Swapping residues in a nanobody against a GFA family protein

The target, a GFA family protein: MITGGCLCGALRYRAEGEPKAQGLCHCRNCQRLTGGGHVGWLCFDATAVAVEGPTRAYATTGGSGRTATRFSCPTCHSIVYGTAEVMPGLINLYAGSLDDTAQFKPQIAIFTRSRPAWDDSSRGLTCFETVPSR

The starting nanobody, numbered sequentially along its chain: QVQLVESGGGSAQPGGSLRLSCAVSGSKYRFNIMGWFRQAPGKQRELVARINTALNIANYADSVKGRFTISRDNGWNTVYLQSNSLKPEDSAVYYCNVWRFVKGSGKLPEYWGQGTQVTVSS

Co-folded model of the target and the binder:
Amino acid sequence: MITGGCLCGALRYRAEGEPKAQGLCHCRNCQRLTGGGHVGWLCFDATAVAVEGPTRAYATTGGSGRTATRFSCPTCHSIVYGTAEVMPGLINLYAGSLDDTAQFKPQIAIFTRSRPAWDDSSRGLTCFETVPSR
Amino acid sequence: QVQLVESGGGSAQPGGSLRLSCAVSGSKYRFNIMGWFRQAPGKQRELVARINTALNIANYADSVKGRFTISRDNGWNTVYLQSNSLKPEDSAVYYCNVWRFVKGSGKLPEYWGQGTQVTVSS
């Protein structure tokens, strides 16, 4: 059982079961949206995650025309989770939003072609220049 | 008290359609996850479809994909299952199920309907 939320506590979630995957994303959008070198994510079936509280959605469109949407708390601006058209039916919980951050066990890193030299967080993971093959 | 009332069940011929409804009453709260399960005699209860009401994202059992559609009203109090292209193997008691997340305690209270019978002739 995994729980988490935003900094101020207004936006909360509870995830049942195990994540389908866990990793890091070094894409430029993740860097700009968070101010770091990557985002840690835990991927779940969206119907296994109960979300409560106010959100503000921000959608971005990549070079492929596919939309990714991030959801933040409108009060404290924490980005807590996201969805994407390329991952129908799934939700990515951002690892920094976990109540117990020890539950995050990343396996892969994606978009490592965009990893800044000062961010060494993906060392030892299975790395993909962009994304894994389906 | 929270009550879930299913309706829309009954008999259908193969290839027919039924629309199940589940009205949730007695709650001041919105439910985070709403869905439908079914149980045939001698079988385990199985998930048919669920929807995350915050994200408006639905997931389906493989056996019903492309034939069944889950939806809900804007008031968050009624969930529907449009069941098309019905097969004899869809015959079962269908149960409405809802979950509410309680932020403060982290609890996830769960409620079940009484069930409605769907019978598809062979």

All structures and outcomes here are computational predictions about the binding interface, not measurements.

1. In the binder's CDR2 loop, R50 hydrogen-bonds to target T47, and N59 to target D45 and the G89 backbone. Will the target be bound less tightly after R50F+N59Y? Prediction: Yes, far less tightly. No reliable bound arrangement emerges. Aromatic rings may fit these polar contacts poorly, though either swap could be responsible. The starting design stays.

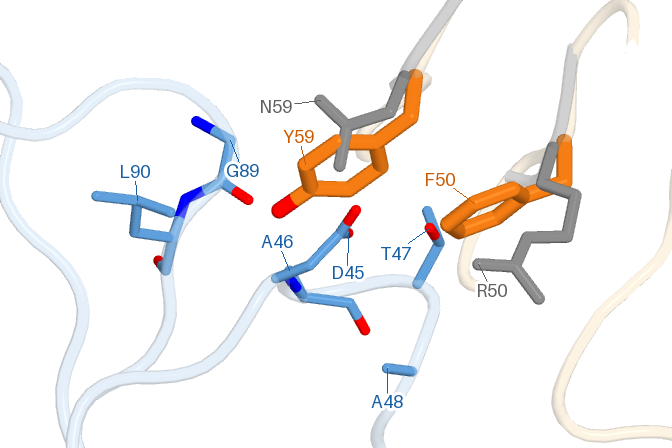
R50F+N59Y overlaid on the earlier pose, with old side chains gray, new ones orange, and target residues including D45, T47 and G89 blue. Only one of the repeated predictions is pictured each time, with dashes for its possible hydrogen bonds; some don't hold up in repeat predictions, and the text doesn't count them.

2. Binder N32 hydrogen-bonds to target E52 and the V51 backbone, while binder N52 bonds to the target backbone at A46 and V49. Does N32T+N52D compromise binding relative to the starting design? Prediction: Yes, severely. The candidate finds no convincing position on the target and is dropped. Aspartate lacks asparagine's hydrogen-bond donor, and threonine may not reach the same partners.

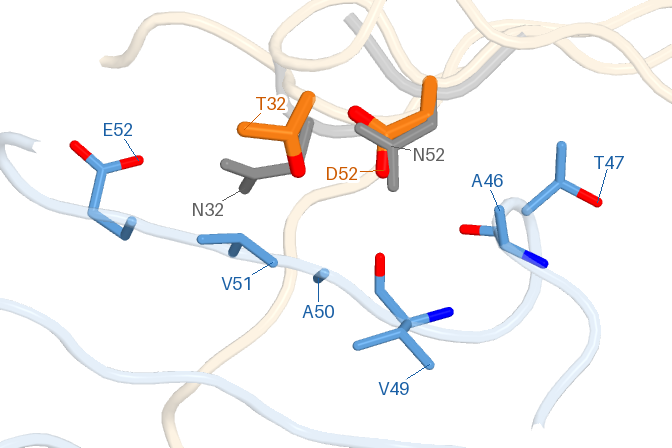
N32T+N52D overlaid on the earlier pose, near target A46, V49, V51 and E52.

3. Binder N52 also rests against target T47, and the backbone of G106, in the binder's CDR3 loop, bonds to target R14. Would N52Y+G106I be expected to raise or lower binding? Prediction: Lower it, most likely by a lot. The complex is too uncertain to read. Tyrosine might crowd the target backbone, or isoleucine might restrict the loop. Neither swap is kept.

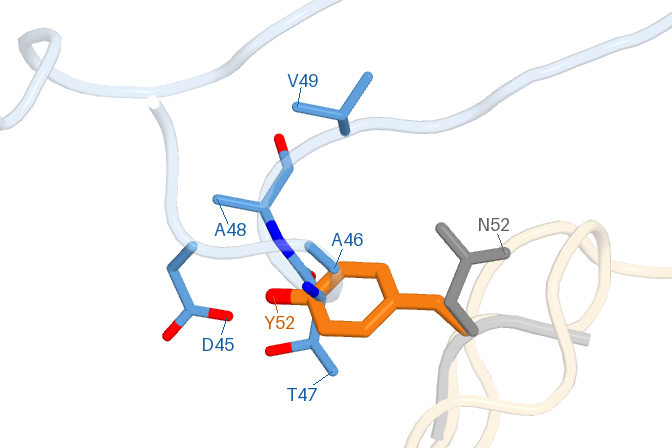
N52Y overlaid on the earlier pose, beside target A46, T47 and V49.

4. Binder Y29 has no lasting target contact, while K103 bonds to the backbone of target A10 and lies against R12 and E52. Is binding gained or reduced with Y29F+K103R? Prediction: Neither; it is about unchanged. Binder F29 remains unengaged, and R103 bonds to the backbone of target G9 instead, with its positive charge close to that of target R12. Binder L55 loses contact with target T83. One backbone bond apparently substitutes for another, and the starting design stays.

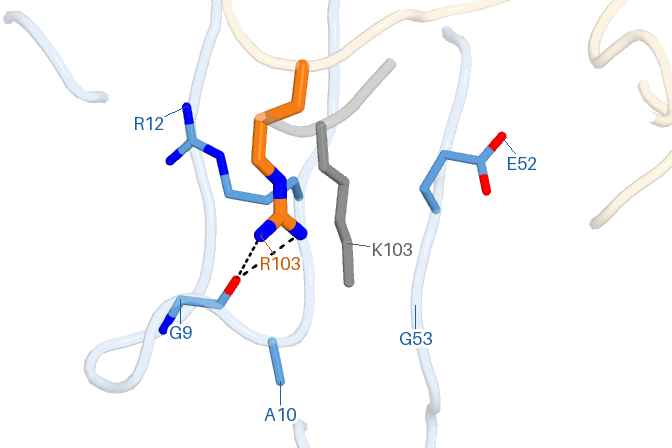
K103R beside target G9, A10, R12 and E52.

5. Binder N59 bonds to target D45 and G89, and binder L108 leans on target R14 and E16. Does N59F+L108I improve binding, or is it a liability? Prediction: It is a major liability. With no dependable docking, the candidate is set aside. Phenylalanine cannot make asparagine's side-chain hydrogen bonds, which may matter, but the isoleucine could contribute too.

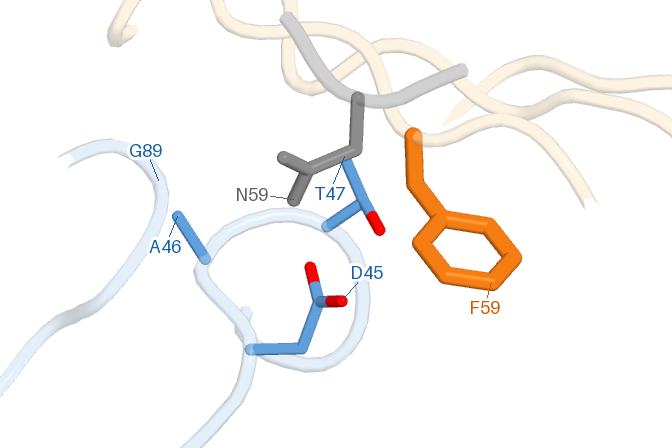
N59F beside target D45, T47 and G89.

6. In the binder's CDR1 loop, N32 touches target A50, V51 and E52, and I33 touches target T47. How does N32T+I33L affect recognition of the target? Prediction: Recognition suffers badly. The binder's placement becomes uncertain, and the swaps are discarded. Both candidates carrying N32T fare poorly, which casts suspicion on it without isolating it.

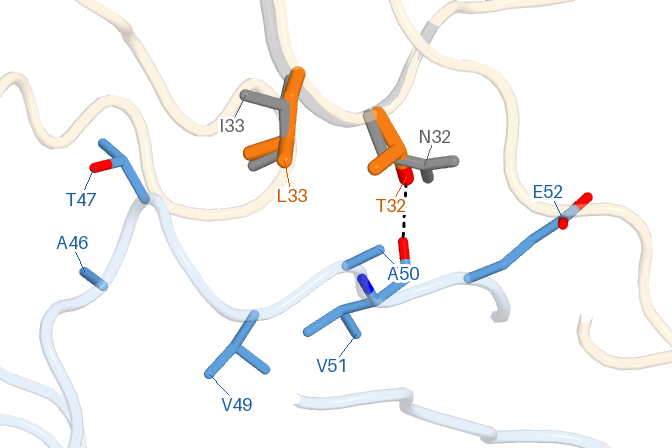
N32T+I33L near target T47, A50, V51 and E52.

7. Binder F101 sits against target R12, Y13, R14, A50 and E52, while binder G106 offers only its backbone bond to target R14. Will the target be bound less tightly after F101L+G106N? Prediction: No, far more tightly. L101 keeps those neighbours except R14. N106 retains the backbone bond, adds a hydrogen bond to target R12 and touches target T3. Binder I33 and W99 gain contacts with target A50 and A48 respectively, although binder L55 loses target Y81 and binder K103 loses target A10 and R12. Asparagine's added contacts and a better-seated leucine may both help. This becomes the best design so far.

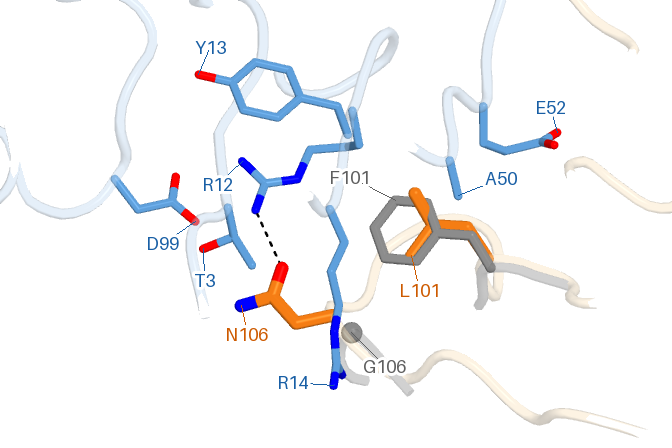
F101L+G106N among target T3, R12, Y13, R14, A50 and E52.

8. Binder R50 bonds to target T47, and binder L101 nestles among target R12, Y13, A50 and E52. Does R50Y+L101Y compromise binding relative to the best design so far? Prediction: Yes, heavily. No trustworthy complex forms in the model, so both swaps are dropped. A ring may again be a poor substitute for R50, or tyrosine may be too bulky at 101.

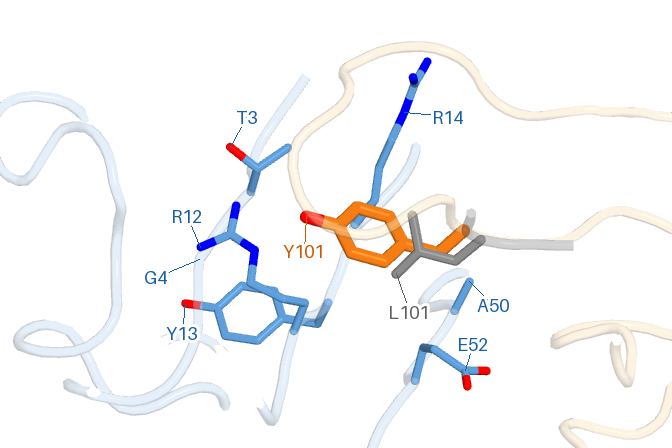
L101Y overlaid on the earlier pose, near target R12, Y13, R14 and A50.

9. Next to binder R50 and its bond to target T47, binder I51 only grazes that same threonine. Would R50K+I51G be expected to raise or lower binding? Prediction: Lower it, most likely. K50 bonds to the backbone of target T47, and binder N59 trades its bond to target G89 for one to T47. Binder L108 gains target A50, while binder W99 loses target A48. These exchanges do not clearly explain the decline, though glycine may loosen the support beneath CDR2. The candidate is not kept.

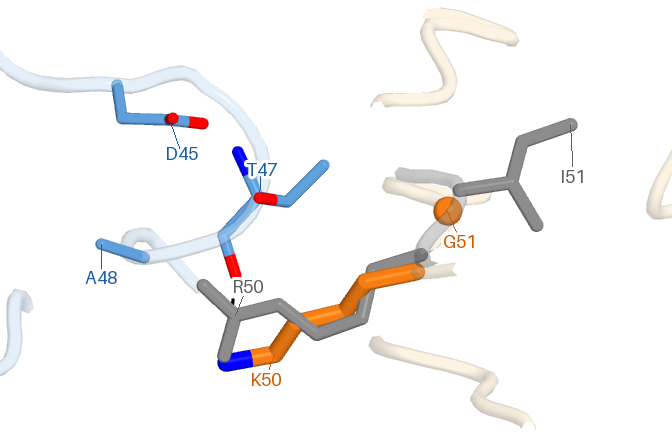
R50K+I51G near target D45, T47 and A48.

10. Binder W99 lies against target E16 and A48, and binder L108 against target R14 and E16. Is binding gained or reduced with W99N+L108N? Prediction: Greatly reduced. The candidate has no well-defined bound position and is discarded. Two small polar side chains probably cannot cover the surface that tryptophan and leucine do.

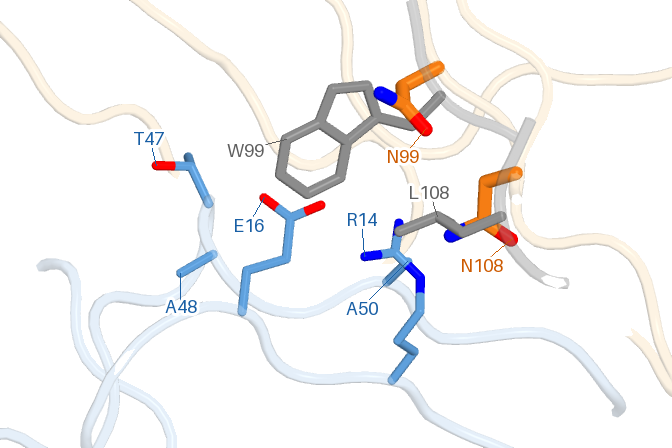
W99N+L108N near target R14, E16 and A48.

11. Neither R100 nor G104 in the binder's CDR3 touches the target consistently. Does R100K+G104S improve binding, or is it a liability? Prediction: It improves binding. K100 forms a salt bridge with target E52, while S104 remains without a steady partner. Binder K103 regains its bond to the backbone of target A10 and settles against R12 and E52. The new charge pair is a plausible cause, but serine could also help by shaping the loop. Both swaps join F101L+G106N in the best design so far.

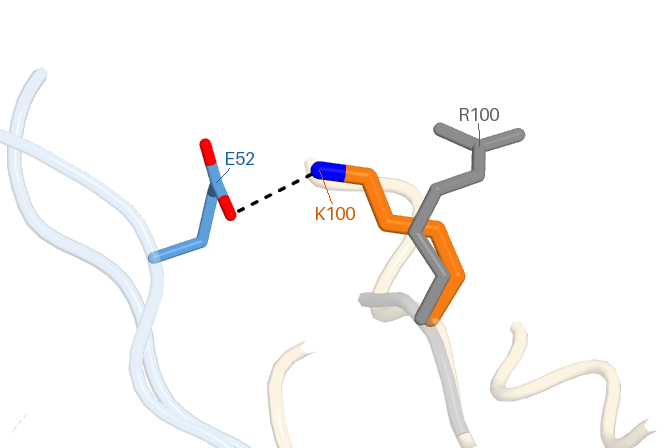
R100K beside target E52.

12. Binder R50 now simply rests on target T47, while binder N59 still bonds to target D45 and G89. What does R50D+N59S do to recognition of the target? Prediction: Recognition suffers greatly. No credible binding mode appears, and the pair is dropped. Aspartate may be repelled by nearby target D45, and serine may be too short to bridge asparagine's partners.

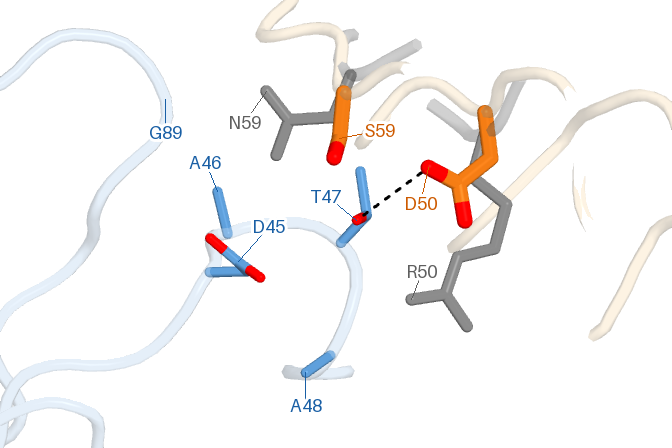
R50D+N59S near target D45, T47 and G89.

13. Binder L55 fits against a largely hydrophobic patch of target F71, T83 and I91, and binder I57 touches target A46 and G89. Will the target be bound less tightly after L55M+I57L? Prediction: Yes, less tightly. M55 exchanges target F71 for Y81, L57 loses target G89, and binder W99 loses target A48. Both replacements are hydrophobic, so shape seems to matter here as well. Neither is carried forward.

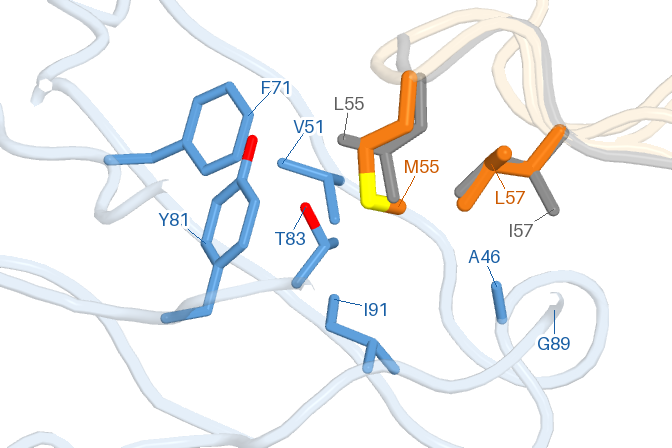
L55M+I57L among target A46, F71, Y81, T83, G89 and I91.

14. Binder W99 covers target E16 and A48, and binder L101 now meets target R12, Y13, R14, A50 and E52. Does W99Y+L101V compromise binding relative to the best design so far? Prediction: Yes, by a wide margin. The binder cannot be placed reliably, and the swaps are left behind. Shrinking both side chains may leave gaps against the target.

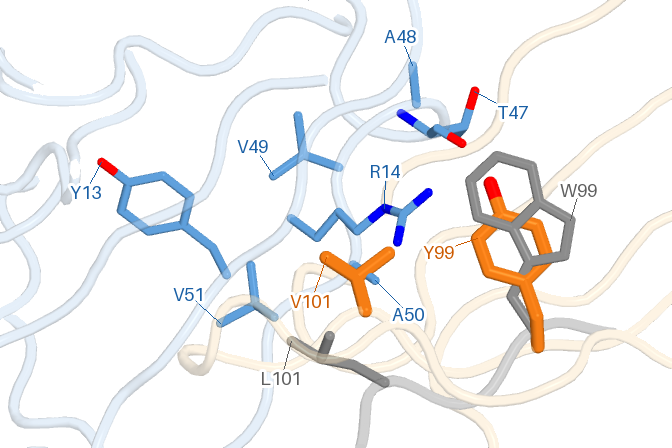
W99Y+L101V overlaid on the earlier pose, near target Y13, R14, A48 and A50.

15. Binder I57 contacts target A46 and G89, and binder L108 contacts target R14 and E16. Would I57S+L108D be expected to raise or lower binding? Prediction: Lower it, most likely sharply. No clear bound arrangement results, and the candidate is dropped. Aspartate could in principle pair with target R14, but E16 may repel it, and both swaps remove nonpolar surface.

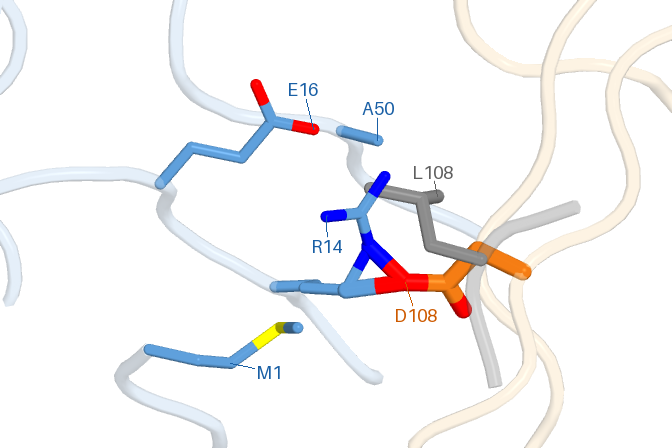
L108D near target R14, E16 and A50.

16. Binder N52 bonds to the target backbone at A46 and V49, and binder N106 engages target T3, R12 and R14. Is binding gained or reduced with N52V+N106H? Prediction: Much reduced. The docking is unresolved, and neither swap stays. Valine, like aspartate and tyrosine before it, lacks the amide that seems to suit position 52, although histidine may also disturb the contacts at 106.

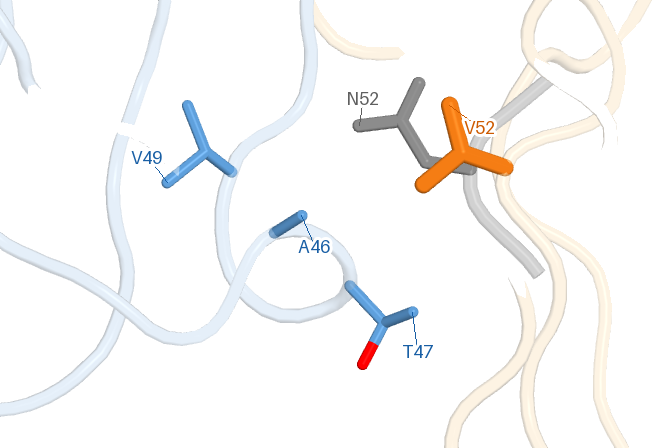
N52V overlaid on the earlier pose, beside target A46, T47 and V49.

17. Binder N32 touches target A50 and bonds to V51 and E52, while binder K107 only brushes target R14. Does N32K+K107E improve binding, or is it a liability? Prediction: It is a serious liability. K32 forms a salt bridge with target E52 but gives up A50 and the V51 backbone, and E107 remains marginal. Binder N59 shifts its bonding from target D45 to T47, and binder L55 regains target Y81. The salt bridge apparently cannot offset the losses, though the charge reversal at 107 may share the blame. The candidate is discarded.

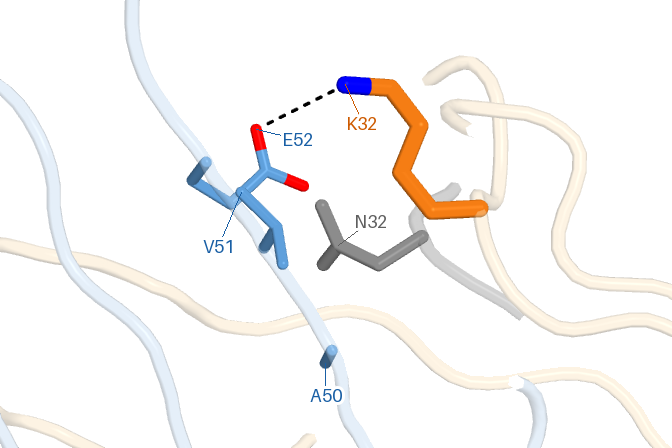
N32K beside target A50, V51 and E52.

The best design overall carries R100K+F101L+G104S+G106N and is predicted to bind far better than the start, with a well-defined interface: QVQLVESGGGSAQPGGSLRLSCAVSGSKYRFNIMGWFRQAPGKQRELVARINTALNIANYADSVKGRFTISRDNGWNTVYLQSNSLKPEDSAVYYCNVWKLVKSSNKLPEYWGQGTQVTVSS

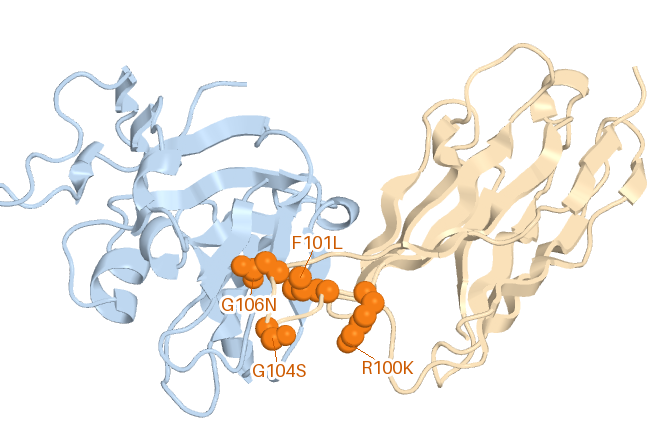
The final complex, with the target pale blue, the binder pale orange, and the side chains of R100K+F101L+G104S+G106N as orange spheres.

Along target residues D45 to E52, the predictions favor asparagine at binder positions 32, 52 and 59, where compact amides hydrogen-bond to exposed backbone and acidic side chains. They also favor keeping binder I33 and R50 against target T47, binder L55 on the hydrophobic patch around target F71 and I91, and binder I57 against target A46 and G89.

The predicted gains come from CDR3. There the favored binder has leucine at 101 lying across the target strands, asparagine at 106 reaching target T3 and R12, and lysine at 100 pairing with target E52, accompanied by serine at 104. Binder W99 and L108 supply nonpolar bulk around target E16, and position 103 appears to accept lysine or arginine for its bond to the target backbone.

Because the swaps all come in pairs, these preferences for single positions are inferences. Taken together, the predictions argue against replacing the asparagines at 32, 52 and 59, putting rings or an acid at 50, and making 57, 99 or 108 small and polar. They favor new contacts that leave the existing hydrogen bonds of CDR1 and CDR2 largely in place.